Biochemist: The target is the SUI1 domain-containing protein from Arcella intermedia.

Target sequence: MTQVLNLERKGALFEDEDNTLNQTHNIHIRVVQRTNRKRITFVEGLPQKLNFHRTLRDLRKKLNCNGSIIEDPDLGNVIQLQGDHRQEVFNFLVETKISPDPNHIQIHGIT

Starting minibinder: SAAAAIRLADRIIAALKSGRPMTKSDMYRMIMAMAETAQAEGVSQAENDQLWKRIGPDWLRVLRRDGLLDPDDEDDFQ

In silico complex, binder last:
Amino acid sequence: MTQVLNLERKGALFEDEDNTLNQTHNIHIRVVQRTNRKRITFVEGLPQKLNFHRTLRDLRKKLNCNGSIIEDPDLGNVIQLQGDHRQEVFNFLVETKISPDPNHIQIHGIT
Amino acid sequence: SAAAAIRLADRIIAALKSGRPMTKSDMYRMIMAMAETAQAEGVSQAENDQLWKRIGPDWLRVLRRDGLLDPDDEDDFQ
Repeated sequence: MTQVLNLERKGALFEDEDNTLNQTHNIHIRVVQRTNRKRITFVEGLPQKLNFHRTLRDLRKKLNCNGSIIEDPDLGNVIQLQGDHRQEVFNFLVETKISPDPNHIQIHGIT
Repeated sequence: SAAAAIRLADRIIAALKSGRPMTKSDMYRMIMAMAETAQAEGVSQAENDQLWKRIGPDWLRVLRRDGLLDPDDEDDFQ
């Protein structure tokens, strides 16, 4: 019986660890709603080397919205934007190559 | 259940009344905690809106006190 060994085996253990790299660098775009019509977009998991002030400036201009950078001890820098900008932020991250692989970006809605 | 969200809102209000300085990260974590609890407990948008309107006066006061107020924040609770 064939068992597909675990396999796509990578010959070395390092190749398996490459599979987990996406989880440590996944970007999350979250929209929350505090009051009935006011939404806030948070962008988490951006690369540590990113120039956050330049990125925020570019986002504010492109989206015509206010925003800020939140320094979180656990998540690192998080970008906050006023309004629901889920798709626009996704497109921005892919187009600017901050995250060129769309599979690394997860969009979360509010409930 | 809405009871967990009410308890969280009351804890947030107590923290806001405590007099401790707040950072943007503190406020962000409170926002996320409310959103996560609402999702986990099945809190409706109408219920969540009422909880935030209850938090609002203390929330705005702390934002002003600690220099964290954005131009749009005052409109959030009208």

Structural biologist: The structures here are computed, so every effect on binding is a prediction rather than a measurement.

Biochemist: The first candidate is D76Y. In binder helix 4, Asp76 forms a salt bridge with target Arg34, hydrogen-bonds through its backbone to Thr35 and rests against Lys38. Is the variant predicted to bind more strongly?

Structural biologist: No, it appears to bind far more weakly. The binder shifts, and tyrosine only grazes Arg34. This basic patch probably needs the negative charge.

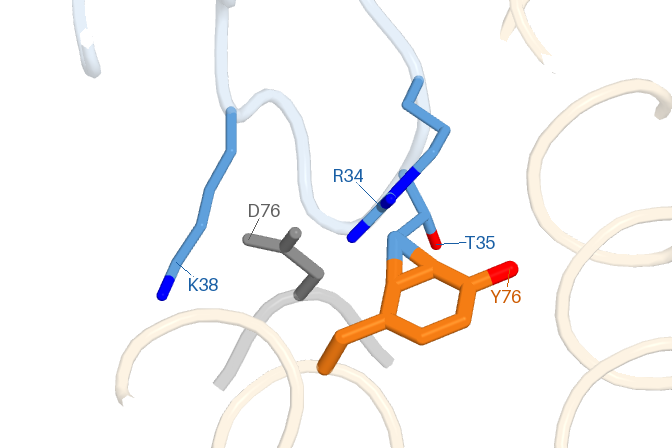
D76Y beside target Arg34, Thr35 and Lys38, with the old side chain gray, the new one orange and target residues blue. The close-ups each come from a single predicted structure, whose polar contacts are dashed; the discussion ignores those that don't recur across predictions.

Biochemist: Binder Arg29, in helix 2, forms salt bridges with target Asp72 and Asp74 and touches Pro73. Could R29M cost some grip?

Structural biologist: Yes, the predicted grip loosens. Methionine just brushes target Asp72, and a neutral side chain presumably cannot replace the attraction to that acidic loop.

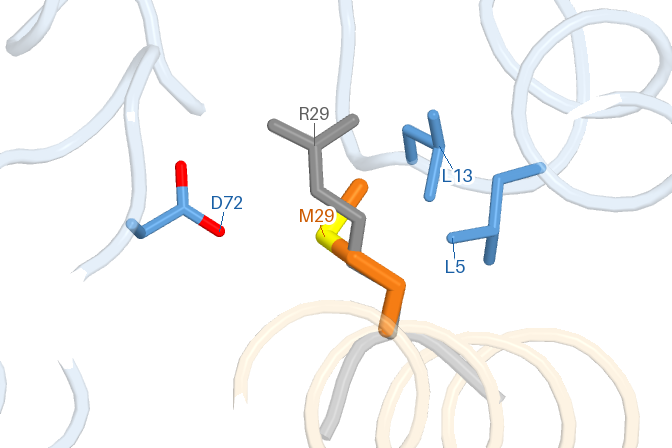
R29M with target Leu5, Leu13 and Asp72, the old binder overlaid on the new pose.

Biochemist: Trp52, in binder helix 3, lies against target Arg34. Would W52M be preferred over the parent sequence?

Structural biologist: No, neither is predicted to bind better. Methionine settles against target Gln33, Thr35 and Asn36 instead, so its flexibility may let it find compensating contacts.

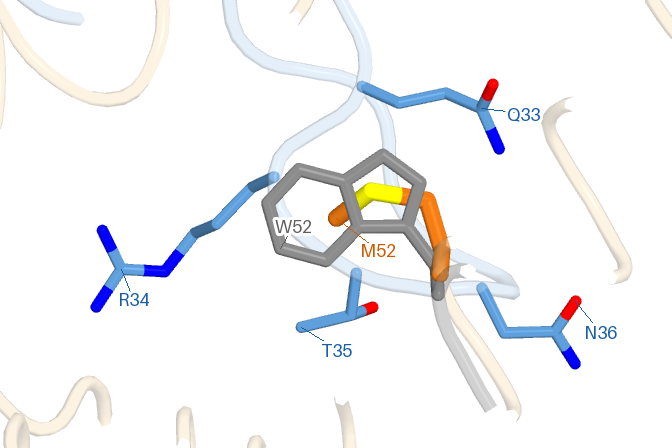
W52M with target Gln33, Arg34, Thr35 and Asn36, the old binder overlaid on the new pose.

Biochemist: S25R and Q39R come together in binder helix 2. Ser25 hydrogen-bonds to target Asp72, while Gln39 has no lasting contact. Would you call the result stronger or weaker?

Structural biologist: Weaker, in the model. Arg25 makes a salt bridge with target Asp72, and Arg39 grazes Thr111. The contacts don't explain the decline, and neither mutation can be singled out.

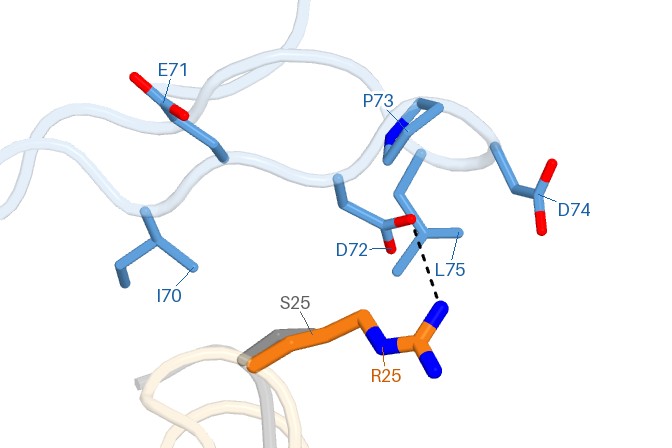
S25R beside the target stretch from Ile70 to Leu75.

Biochemist: Binder Ile31, also in helix 2, nestles against target Val32, Arg34 and Phe42. With I31A, would the complex be more or less stable?

Structural biologist: Less stable, by prediction. Alanine keeps no steady contact and is probably too short to cover this largely hydrophobic patch on the target's strands.

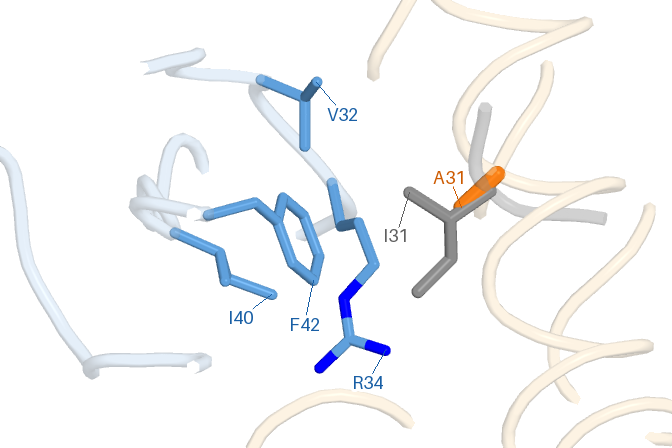
I31A with target Val32, Arg34, Ile40 and Phe42.

Biochemist: In that same helix, Lys24 leans on target Ile70, and Ser25 has its hydrogen bond to target Asp72. Would swapping in K24L with S25A improve our hit?

Structural biologist: No, it's a large predicted setback. No reliable binding arrangement emerges, so new contacts can't be described. Losing both polar groups near the acidic loop may matter, but their effects aren't separated.

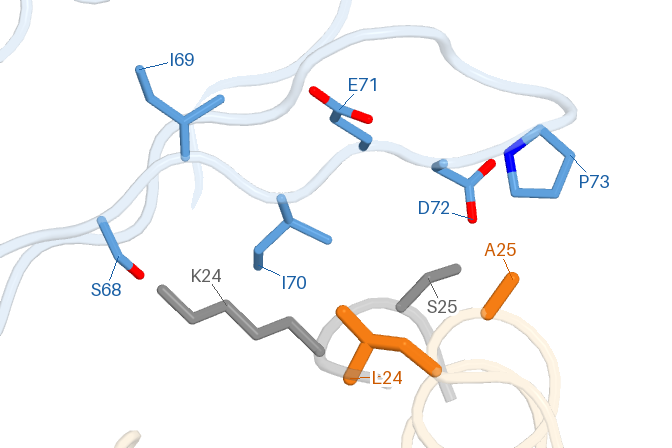
K24L and S25A overlaid on the earlier design's pose, beside target Ser68 through Pro73.

Biochemist: Met22 sits in a binder loop without steady target contact. Is the M22F variant predicted to bind more strongly?

Structural biologist: Yes, it appears to, and it becomes the parent sequence. Phenylalanine makes no steady contact either, so the effect is probably indirect. Elsewhere, binder Arg11 meets target Leu5, Ala35 meets Thr111, and binder Asp72 hydrogen-bonds to Asn66, while other contacts fade.

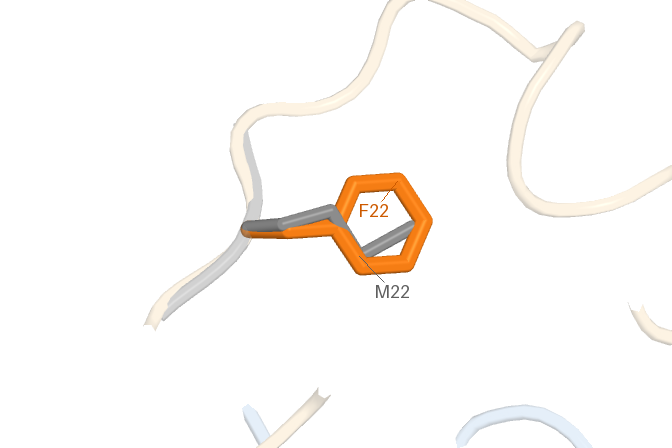
M22F, the old binder overlaid on the new pose, with no target residue close enough to draw.

Biochemist: Binder Asp76 now forms salt bridges with target Arg34 and Lys38, plus backbone hydrogen bonds to Thr35 and Asn36. Could D76I cost some grip?

Structural biologist: Yes, the modelled grip loosens. The binder moves, putting isoleucine against target Asn66, Gly67, Gln80 and Gln82. As with tyrosine, uncharged contacts seem a poor substitute for the salt bridges.

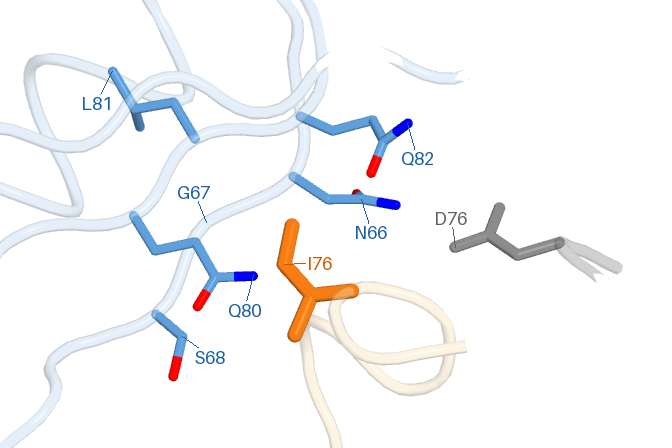
D76I with target Asn66, Gly67, Gln80 and Gln82, the old binder overlaid on the new pose.

Biochemist: In binder helix 2, Ile31 now touches target Phe42, and Ala35 touches Val32 and Thr111. Would I31V with A35M be preferred?

Structural biologist: No, the parent sequence is expected to bind better. Val31 touches target Val32 and Phe42, and Met35 touches Val32, but binder Met32 loses its contact there. Redistributing bulk may spoil the fit, though either mutation could be responsible.

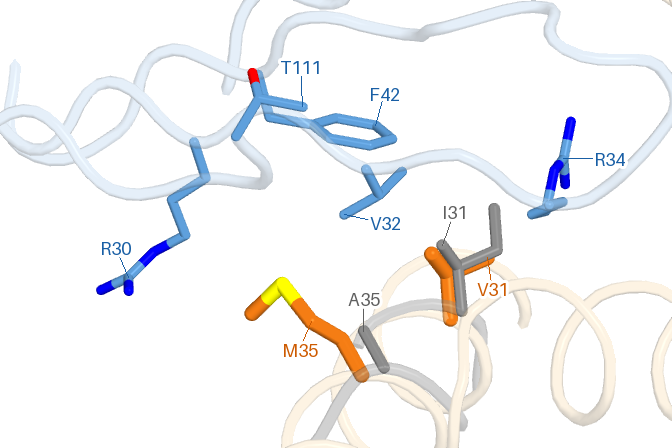
I31V and A35M with target Val32, Phe42 and Thr111.

Biochemist: Binder Arg20, in a loop, brushes target Met1 and Val4. Binder Asp72, in helix 4, hydrogen-bonds to Asn66 and touches Gln82. Does R20T with D72Q give a stronger or weaker binder?

Structural biologist: Neither; the prediction is comparable, so the parent sequence stays. Thr20 has no steady contact. Gln72 still touches target Gln82 and hydrogen-bonds to Gln80 and the Arg39 backbone, plausibly trading one polar attachment for others.

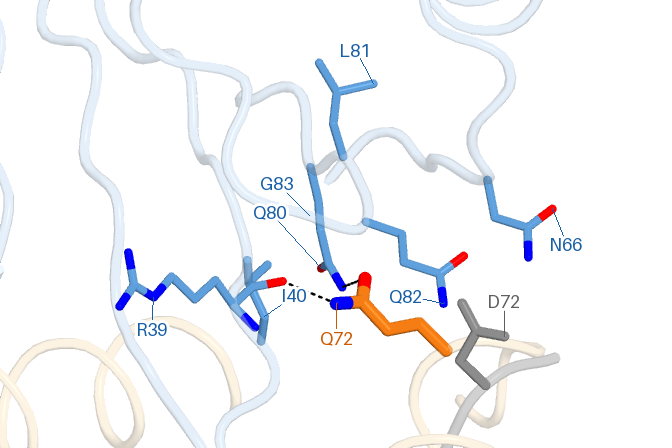
D72Q with target Arg39, Asn66, Gln80 and Gln82.

Biochemist: Binder Trp52 currently covers target Arg34 and Thr35. With W52Y, would the complex be more or less stable?

Structural biologist: Much less stable, in the model. Tyrosine touches the same residues, but the binder shifts and its Tyr28 leaves target Leu75. Since methionine is tolerated in the starting design, aromaticity seems secondary here; tyrosine's shape or hydroxyl may fit poorly.

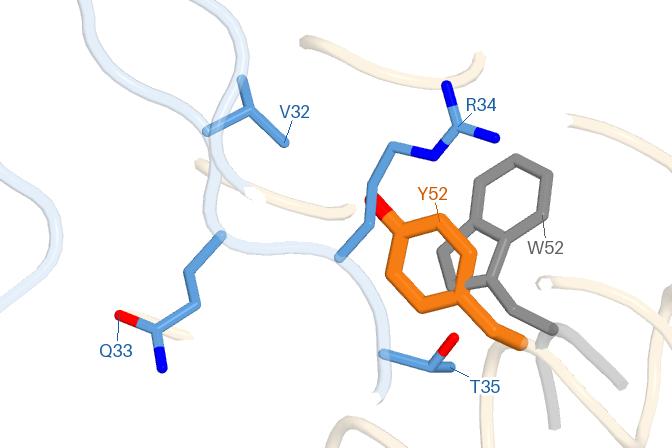
W52Y with target Val32, Gln33, Arg34 and Thr35.

Biochemist: Back at binder Ile31, which rests on target Phe42, would swapping in I31F improve our hit?

Structural biologist: No, the predicted setback is large. Phenylalanine reaches target Val32, Arg34 and Phe42, yet binder Arg11 and Ile12 lose Leu5, and Tyr28 loses Leu75. With alanine also unfavorable, I infer that this spot needs an intermediate size.

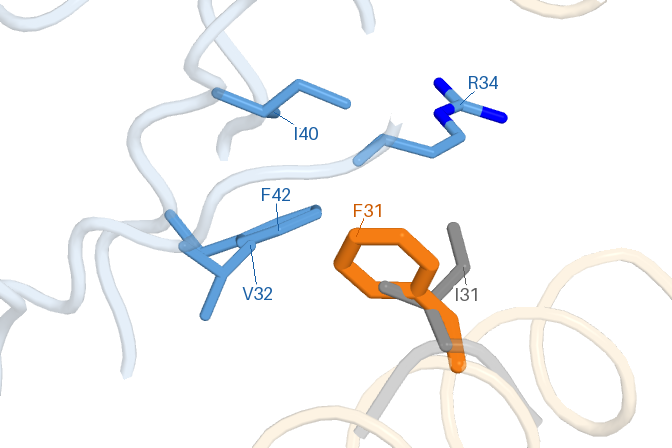
I31F with target Val32, Arg34, Ile40 and Phe42.

Biochemist: Now W52Y is paired with K53E in binder helix 3. Trp52 covers target Arg34 and Thr35, while Lys53 skims Thr35 and Asn36. Is this candidate predicted to bind more strongly?

Structural biologist: No, it appears far weaker. Tyr52 keeps those neighbors, Glu53 has no lasting contact, and the binder shifts, separating its Ile31 from target Phe42. W52Y alone could account for a drop this large, so glutamate's own effect is unclear.

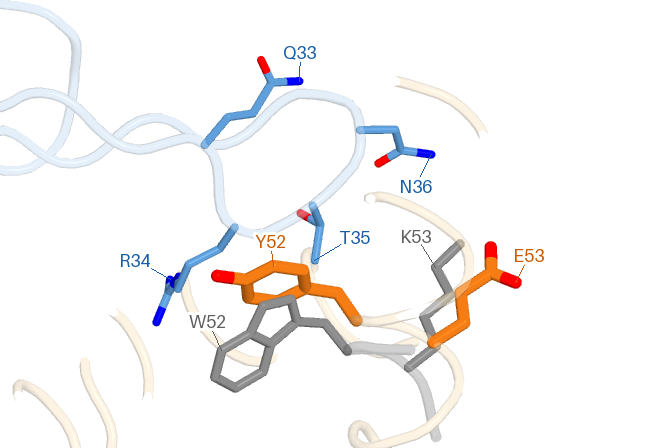
W52Y and K53E with target Gln33, Arg34, Thr35 and Asn36.

Biochemist: Glu36, in binder helix 2, makes a salt bridge with target Arg9. Could E36Q cost some grip?

Structural biologist: No, the computed grip stays about as before, and the parent sequence stands. Glutamine merely grazes target Leu13. That salt bridge apparently adds little, perhaps because water competes for exposed charges.

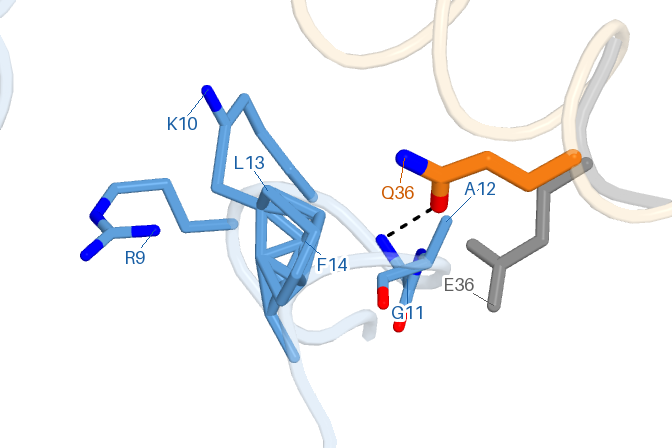
E36Q beside the target stretch from Arg9 to Phe14.

Biochemist: Binder Lys24 now only brushes target Ser68, Ile69 and Ile70. Would K24I be preferred?

Structural biologist: No, the parent sequence is predicted to bind far better. Isoleucine sits against target Ile70, but the binder shifts and its Met32 loses Val32. Both candidates with a branched hydrophobic residue here fare badly, suggesting lysine's charge or flexibility helps position the helix.

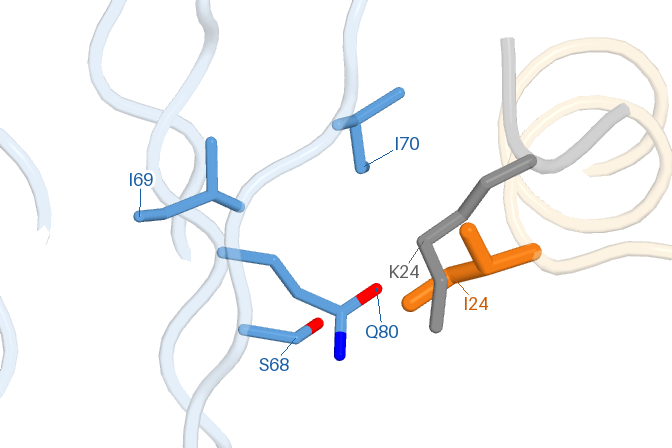
K24I with target Ser68, Ile69, Ile70 and Gln80.

Biochemist: Gln50, in binder helix 3, has no steady contact, and Asp70, in a binder loop, hydrogen-bonds to target Ser68. Does Q50A with D70G give a stronger or weaker binder?

Structural biologist: Stronger, by prediction, and both mutations enter the parent sequence. Neither new residue makes a steady contact, but binder Pro71 now meets target Asn66, and Asp76 hydrogen-bonds to Gln82. Glycine may let the loop settle, although the credit belongs to the pair.

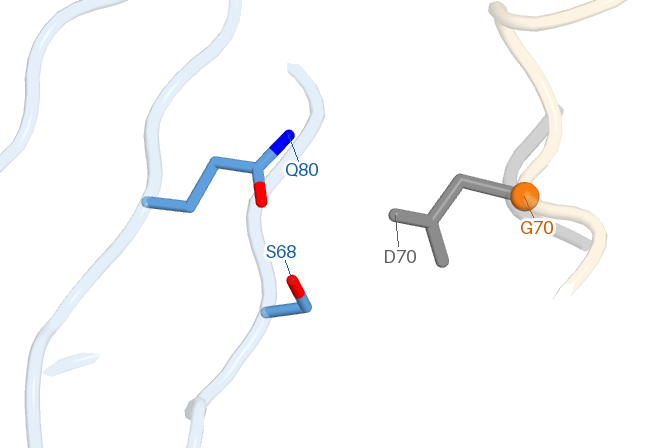
D70G with target Ser68 and Gln80.

Biochemist: Phe77, in binder helix 4, lies against target Arg34 and Thr35. With F77L, would the complex be more or less stable?

Structural biologist: The modelled complex is less stable. Leucine touches both residues, but binder Gln78 loses its backbone hydrogen bond to target Asn36. The broad ring may hold the binder's tail in place better.

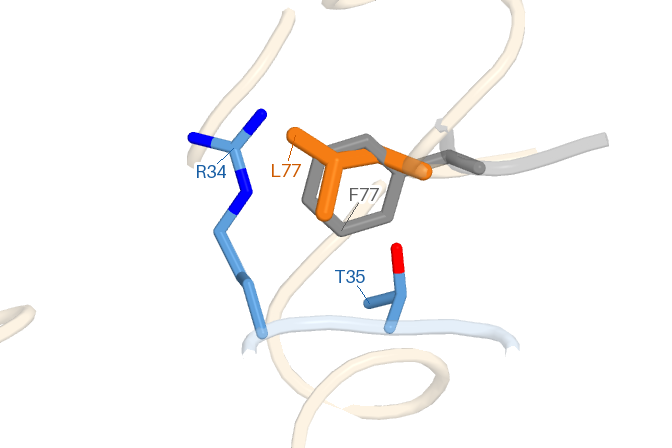
F77L with target Arg34 and Thr35, the old binder overlaid on the new pose.

Biochemist: Gln45, in binder helix 3, touches target Gln33, while binder Asp72 hydrogen-bonds to Asn66 and touches Gln82. Would swapping in Q45L with D72S improve our hit?

Structural biologist: No, it's a predicted setback. Leu45 keeps the Gln33 contact, but Ser72 only skims Asn66 and Gln82. The binder shifts, and its Asp75 loses a salt bridge to target Lys38. Serine may lack the reach of aspartate or glutamine, though Q45L could contribute.

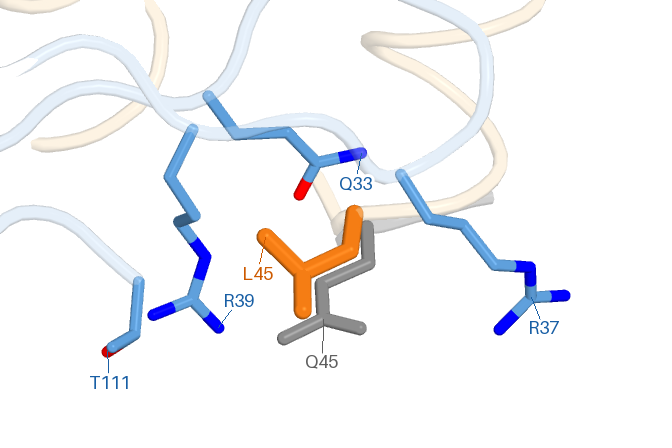
Q45L with target Gln33, Arg37, Arg39 and Thr111.

Biochemist: Which design comes out best overall?

Structural biologist: The one carrying M22F, Q50A and D70G. It is predicted to bind far better than the start, with a confidently modelled interface, although none of those new residues steadily touches the target.

Final sequence: SAAAAIRLADRIIAALKSGRPFTKSDMYRMIMAMAETAQAEGVSQAENDALWKRIGPDWLRVLRRDGLLGPDDEDDFQ

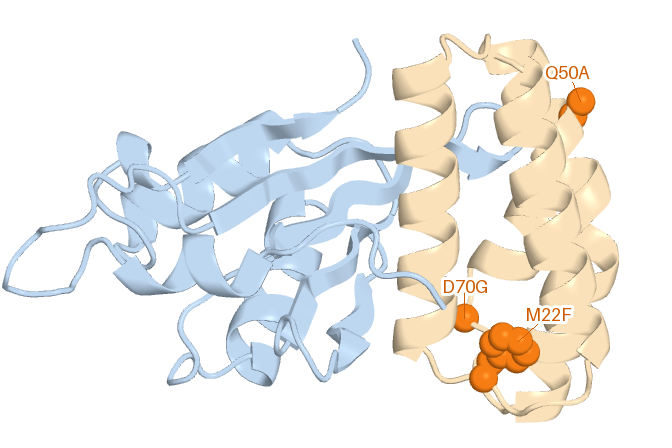
The final complex, with the target pale blue, the binder pale orange and side chains differing from the start as orange spheres.

Biochemist: What does this target want from a binder?

Structural biologist: The predictions favor a hydrophobic center flanked by matched charges. Binder Tyr28, Ile31, Met32 and Ala35 cover the target surface around Val32, Phe42, Ile70 and Leu75, with Tyr28 also hydrogen-bonding to Glu44. Of these, only positions 31 and 35 are varied, and isoleucine looks the best size at 31.

On one flank, the target's Asp72 and Asp74 favor binder Arg29, supported by Ser25 and with lysine kept at 24. On the other, target Arg34 and Lys38 pair with binder Asp73, Asp75 and Asp76, while Trp52 and Phe77 lie against Arg34 and Thr35. Methionine at 52 is comparable in the starting design, and binder position 72 seems to suit a polar side chain long enough to hydrogen-bond.

Away from direct contact, the predictions favor keeping Phe22 and the Ala50 and Gly70 pair. They argue against hydrophobic replacements for binder Lys24, Arg29 or Asp76, much smaller or larger residues at 31, tyrosine at 52 and leucine at 77.